Engineer: The binder covers a patch of strands and flanking loops on a DUF2691 domain-containing protein from Eubacteriales, where aromatic and aliphatic side chains lie among acidic and polar ones.

The target is: MIIGVSFKIPQATDNTLWKILKCVEIPKYKWYNIESQNEVWESFQGGMIFKNVIYNGNEFLRCIQSNYYIIFLKLQAYFPDGNFFDIHTYQEFQNSDCQLLLLIADCEFVDIYVKDQTVAKSIYKNAVLNQYGEVEYITEFNNSRTKMDVL

The starting design, a 63-residue helical minibinder, is: MRRVERQIERARAIIEEMFEYALAKYEANPDRYERRGLDPAERMRERKENWISQATEQIRAAA

Modelled complex:
């Protein structure tokens, strides 16, 4: 059973999150920025792009179309009526209202966990089209991650 | 040329601060990024130098 997608992104100062997520219906979700696990810096200006904990879908979409550099990031996406919970294990993800959990570590490694198989396939295809490295499905059998945290 | 050099120095200082902040968080967190099998602190230092190099190239190209 597919539970997510894993891939490597190039080190870049650009709209990387938009490139990763443009295949997702971003406005359908509300997006939570896990502030303790977020280092996404505006290009050479010294400020972080995520100034809020919660974004509606249109606000988030506009925010990620700017230029930034990603060191660490943990994001959780919910339908508007979903209840937020800061998720730290795969079992917690399964039991939550969270539809998409994104983890980016070390400027490079991306893991995206999703409830919807169609969304997982779209992310996979998009990552291949973007020519990202080591694009793989995450399955219940190959998931070696012990914590759903970037730190 | 002096303007370009100041831009490079400012960008380097900002990048160094960002990565020092990131490394401090990493070192305060004993639960390493297990899946990749790499020393994340060493990887982060490599990324810092690559980003400084990219920033330098971008600033010079725009001058």
């Amino acid at each position: 059973m597919i539970i997510g997608v894993s891939f490597k992104i190039p080190q870049a100062t650009d709209n990387t999150l938009w490139k990763i997520l443009k295949c997702v219906e971003i406005p359908k979700y509300k997006w939570y920025n896990i502030e303790s696990q977020n280092e996404v810096w505006e290009s050479f200006q010294g400020g972080m792009i995520f100034k809020n904990v919660i974004y509606n879908g249109n606000e988030f979409l506009r925010c990620i179309q700017s230029n930034y550099y990603i060191i660490f990031l943990k994001l959780q996406a919910y339908f508007p009526d979903g209840n937020f919970f800061d998720i730290h294990t795969y079992q917690e993800f399964q039991n939550s209202d969270c539809q998409l959990l994104l983890l980016i570590a070390d400027c490079e490694f991306v893991d995206i966990y999703v409830k919807d198989q169609t969304v997982a396939k779209s992310i996979y295809k998009n990552a291949v089209l973007n020519q990202y490295g080591e694009v793989e499905y995450i399955t219940e059998f190959n998931n070696s991650r012990t914590k759903m945290d970037v730190l | 040329m002096r303007r370009v050099e100041r831009q490079i120095e400012r960008a380097r200082a900002i990048i160094e601060e960002m990565f020092e902040y990131a490394l401090a968080k990493y070192e305060a967190n004993p639960d390493r990024y297990e899946r990749r099998g790499l020393d994340p602190a060493e990887r982060m230092r490599e990324r810092k130098e690559n980003w400084i190099s990219q920033a330098t190239e971008q600033i010079r190209a725009a001058a």

Analyst: All the structures and outcomes here are predicted by a model, and none is measured. Initially, binder helices 1 and 3 cover target W41, F44, Y69, I71 and F72, with salt bridges to target E39 and E108.

Engineer: Does A22->M, in helix 1, compromise recognition of the target?

Analyst: Yes, predicted recognition suffers, so the start remains the baseline. The alanine rests against target I71, whereas methionine cannot be placed reliably, possibly for lack of room.

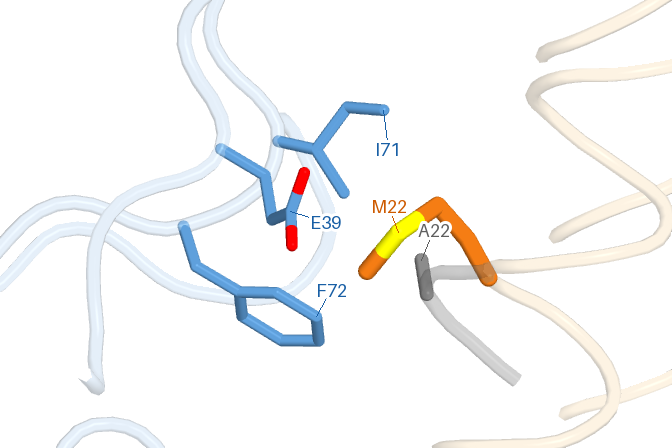
A22->M beside target E39, I71 and F72, with the old side chain gray, the new one orange and target residues blue. Here and below, any dashes link polar atoms that lie close in one sampled model; the description keeps to bonds found in a majority of the models.

Engineer: How does R32->W, in helix 2, compare with the baseline?

Analyst: It probably outperforms it, and becomes the new baseline. The arginine has no lasting partner, while tryptophan lies against target A105, D106 and F109, so its broad ring seems to extend the interface. Binder Y33 and R47 also gain contacts with target D106.

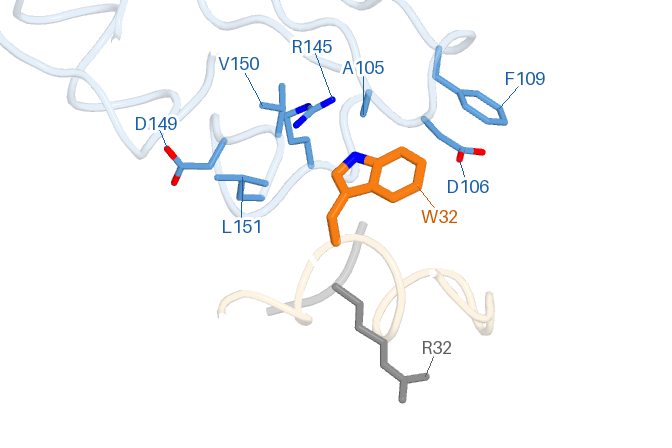
R32->W with target A105, D106, F109, V150 and L151.

Engineer: Would binding be better or worse after R47->Y, in helix 3?

Analyst: Far worse, by prediction. The arginine forms salt bridges with target D106 and E108, hydrogen-bonds to the D106 backbone and touches Q11 and C107. Tyrosine has no dependable placement, and a neutral ring is presumably a poor partner for those acids.

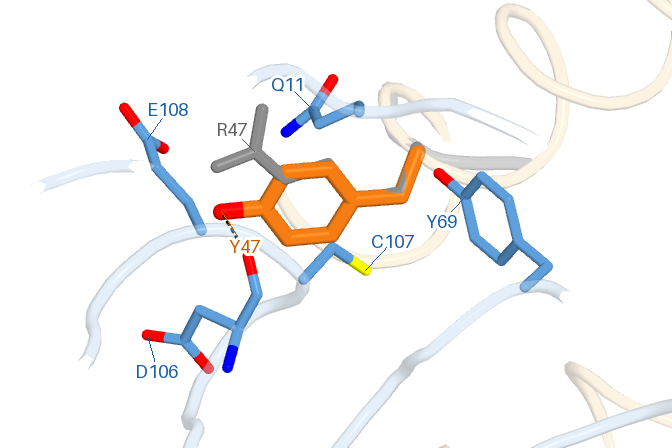
R47->Y with target Q11, D106, C107 and E108.

Engineer: Does the R47->A mutant bind more tightly or more loosely?

Analyst: Much more loosely in the model, again with uncertain placement. Since a small replacement fails as well as a large one, the likely cause is the loss of arginine's charge and reach.

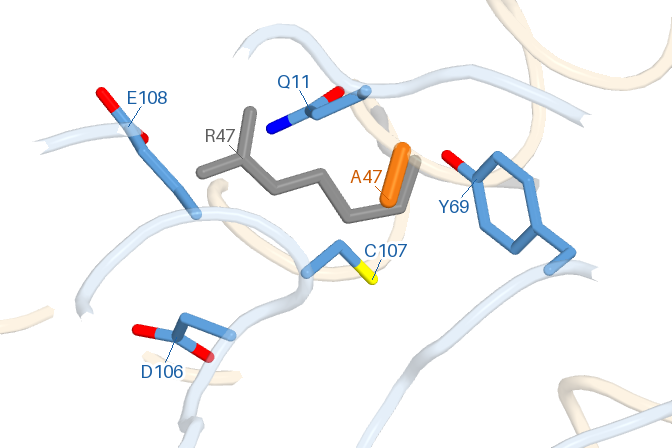
R47->A with target Q11, D106, C107 and E108.

Engineer: Does Y26->R, in helix 1, leave the target bound more firmly?

Analyst: No, the expected hold is far weaker. Arginine keeps the tyrosine's contact with target F72 and adds L151, so no partner is lost. An aromatic ring may simply suit those nonpolar neighbours better than a charge does.

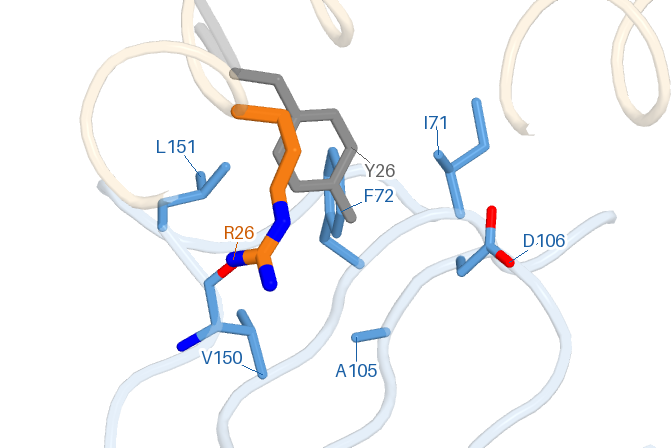
Y26->R with target I71, F72 and L151.

Engineer: Does R36->A, in helix 2, compromise recognition?

Analyst: Yes, modelled recognition declines. Alanine removes a positive charge near target R145 and makes no stable contact itself, while binder W32 gains one with R145. Relieving repulsion ought to help, so the contacts leave this unexplained.

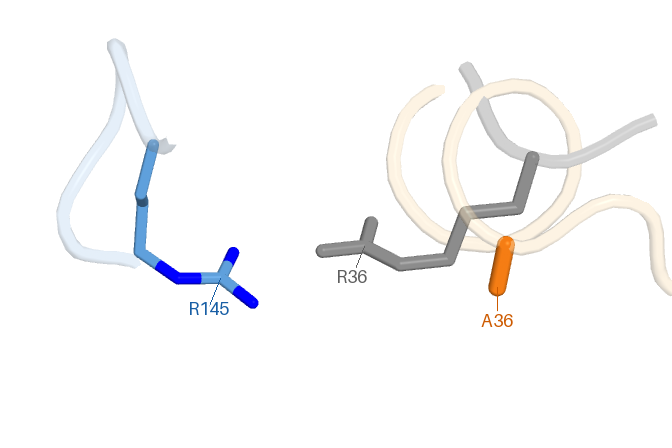
R36->A beside target R145.

Engineer: How does Y21->F, in helix 1, fare against the baseline?

Analyst: It probably underperforms. The tyrosine lies against target E39 and M48, and phenylalanine holds neither steadily. The hydroxyl may help seat the ring beside the acid, though no hydrogen bond is predicted.

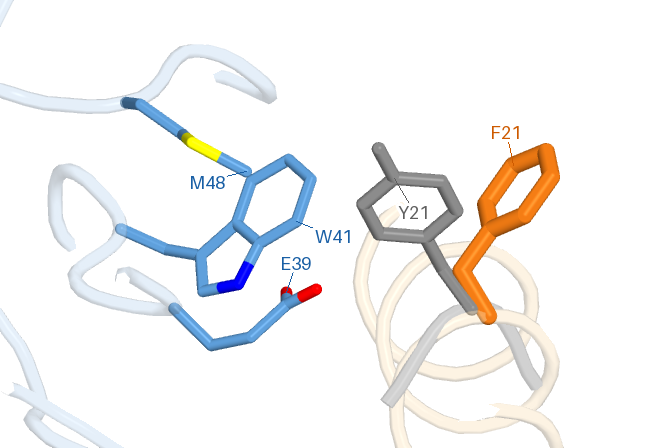
Y21->F with target E39, W41 and M48.

Engineer: Would binding be better or worse after Q54->L, in helix 3?

Analyst: Far better, as computed, and the baseline now carries R32->W/Q54->L. Glutamine hydrogen-bonds to target T13 and to the backbone of Q11 and T13, whereas leucine just nestles against Q11. Exposed hydrogen bonds compete with water, so nonpolar packing may be worth more here. Binder R10, E17 and F19 also gain contacts with target F44, W41 and C107, respectively.

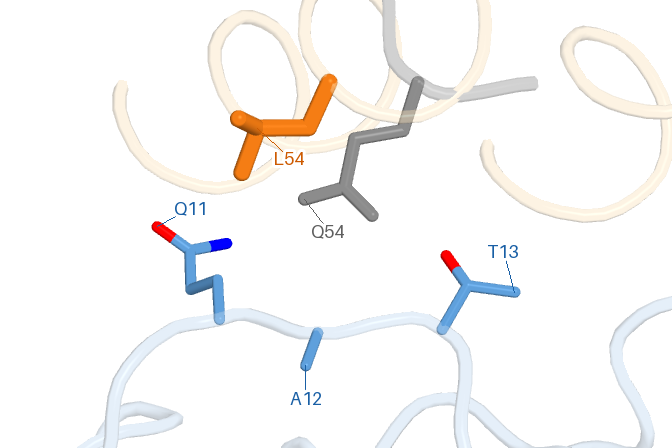
Q54->L with target Q11, A12 and T13.

Engineer: Is the target held more firmly with A22->L?

Analyst: No, far less firmly in the prediction. Leucine touches target E39 and I71, as alanine does in this baseline, but binder R10, I14 and I15 lose contacts further along helix 1. The added bulk may lever that helix out of position.

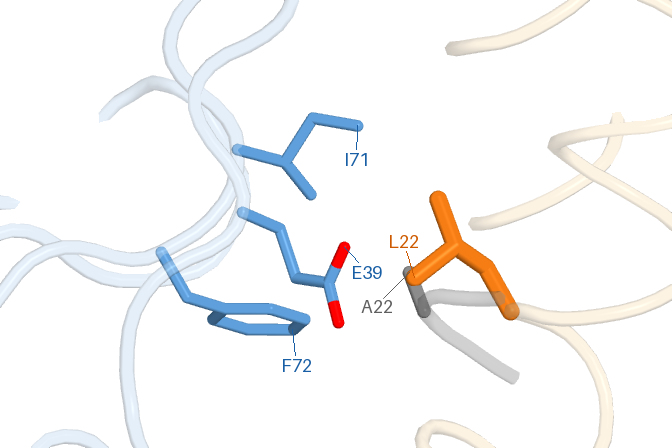
A22->L with target E39, I71 and F72.

Engineer: Does M18->I, in helix 1, compromise recognition?

Analyst: Yes, it is predicted to. Methionine spans target W41, Y69 and I71, while isoleucine reaches only W41. A shorter, branched chain apparently cannot follow this hydrophobic surface as well.

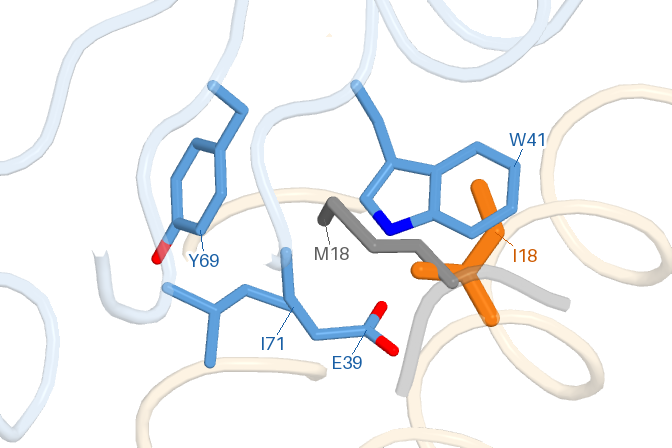
M18->I with target W41, Y69 and I71.

Engineer: How does A22->I compare with the baseline?

Analyst: It probably falls far short. Target E39 and I71 stay in contact, but binder R10, I15 and E17 lose their partners. With methionine, leucine and isoleucine all losing to alanine, space looks tight here.

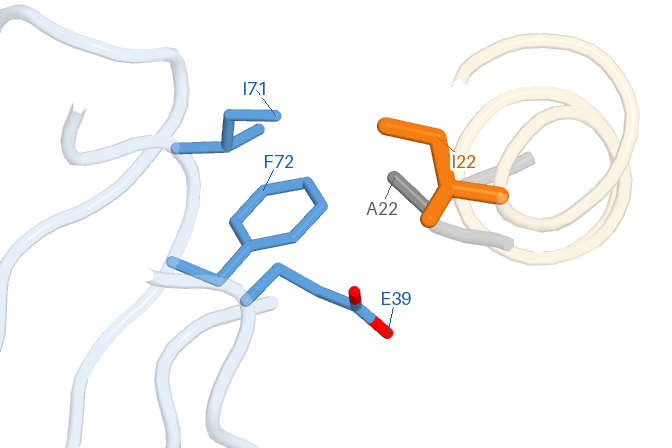
A22->I with target E39, I71 and F72.

Engineer: Would binding be better or worse after W32->L?

Analyst: Much worse, the model suggests. In this baseline, tryptophan covers target A105, D106, F109, V150 and L151. Leucine keeps only L151, and binder Y33 loses its hydrogen bond to target D106. The ring's breadth seems to matter beyond mere hydrophobicity.

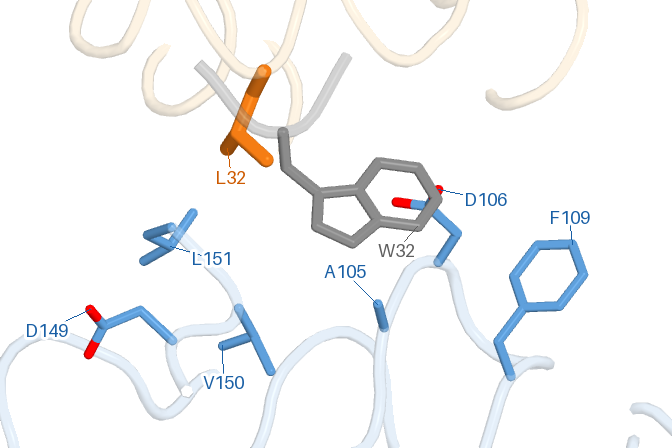
W32->L with target A105, D106, F109, V150 and L151.

Engineer: Does the I14->L mutant, altered in helix 1, bind more tightly or more loosely?

Analyst: Far more loosely, by prediction. Isoleucine meets target F44, G46 and Y69, but leucine retains just G46, and binder I15, E17 and M18 also shed contacts. The two side chains are isomers, which points to the position of the branch.

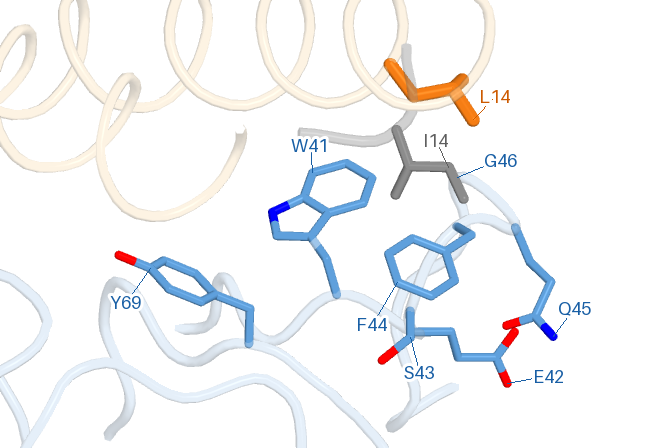
I14->L with target F44, Q45, G46 and Y69.

Engineer: Does N50->L, in helix 3, give a firmer hold?

Analyst: No, the computed hold is much weaker. Both side chains touch target Q11, but only asparagine hydrogen-bonds to it. The backbone hydrogen bond between binder R47 and target Q11 disappears too, suggesting that this spot needs a polar partner.

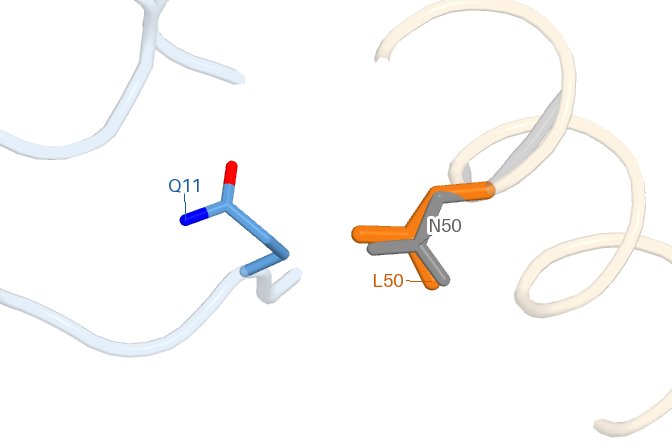
N50->L beside target Q11.

Engineer: Does A55->T, in helix 3, compromise recognition?

Analyst: No, predicted recognition improves, and the substitution joins the baseline. Alanine only grazes target Y69, while threonine hydrogen-bonds to it and leans on F44. Having both a hydroxyl and a methyl group plausibly suits that pair.

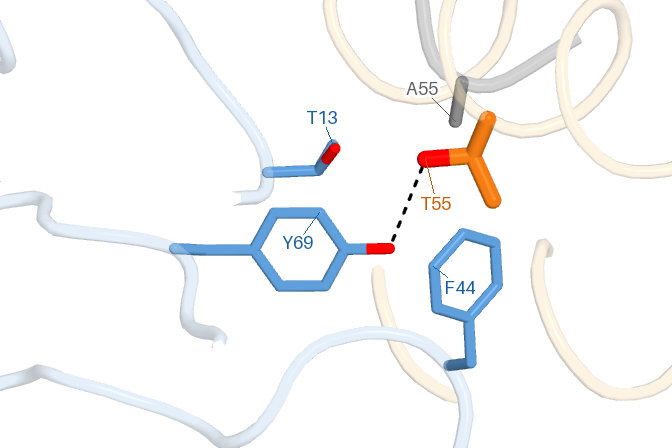
A55->T with target T13, F44 and Y69.

Engineer: How does M18->I fare on this new baseline?

Analyst: It probably underperforms by a wide margin. Isoleucine again keeps target W41 and gives up Y69 and I71. The same loss in two backgrounds strengthens the case for methionine's length and flexibility.

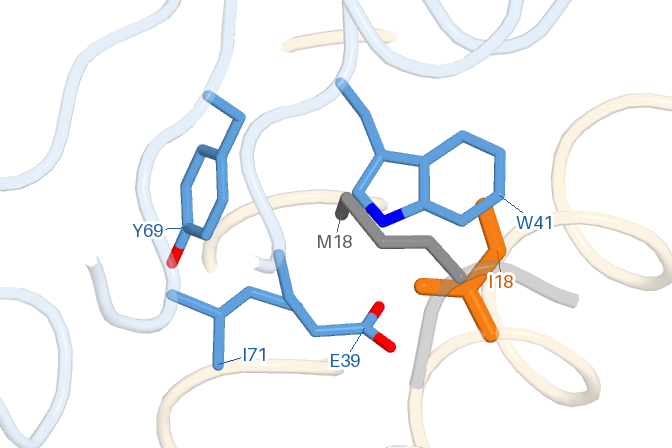
M18->I with target E39, W41, Y69 and I71.

Engineer: Would binding be better or worse after K25->L, in helix 1?

Analyst: Far worse, as modelled. Leucine preserves the packing against target F72 and L151, but loses lysine's salt bridge with E39 and its hydrogen bond to the N38 backbone. The charged tip appears to make the difference.

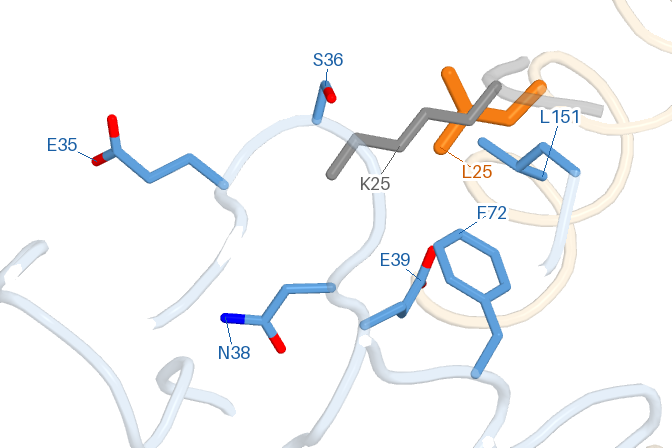
K25->L with target N38, E39, F72 and L151.

Engineer: Which design comes out best?

Analyst: R32->W/Q54->L/A55->T, which is predicted to be far better than the start and has a confidently modelled interface.

Its sequence is: MRRVERQIERARAIIEEMFEYALAKYEANPDWYERRGLDPAERMRERKENWISLTTEQIRAAA

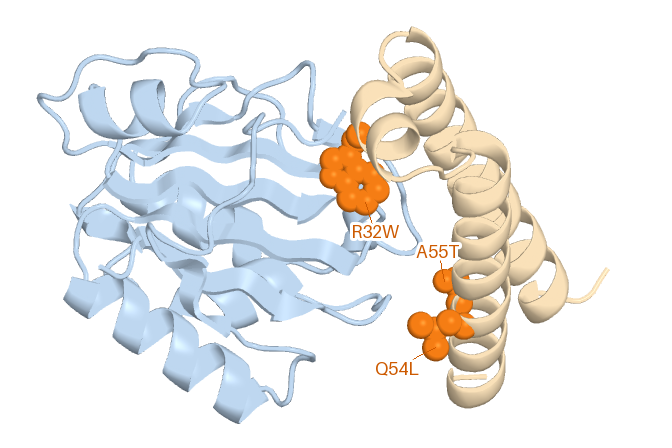
The whole final complex, with the target pale blue, the binder pale orange and the side chains of R32->W/Q54->L/A55->T as orange spheres.

Engineer: What does this target want from a binder?

Analyst: The predictions favor a closely fitted helix 1 over the target's hydrophobic patch, with beta-branched I14, flexible M18, small A22, and tyrosines at 21 and 26. Around that core, they favor binder K25 and R47 facing target E39, D106 and E108, and binder N50 hydrogen-bonding to target Q11. The gains come from a broad aromatic at binder position 32, leucine at 54 beside the target's Q11 to T13 loop, and threonine at 55 against target F44 and Y69.

They disfavor bulk at binder position 22, altered branching at 14 or 18, shrinking the ring at 32 to leucine, and removing the charged or polar groups at 21, 25, 47 and 50. They also prefer keeping binder R36, for reasons that are unclear. Swapping a hydrogen-bonding side chain for leucine has to be judged site by site, since it is predicted to help at 54 and hurt just one turn away at 50.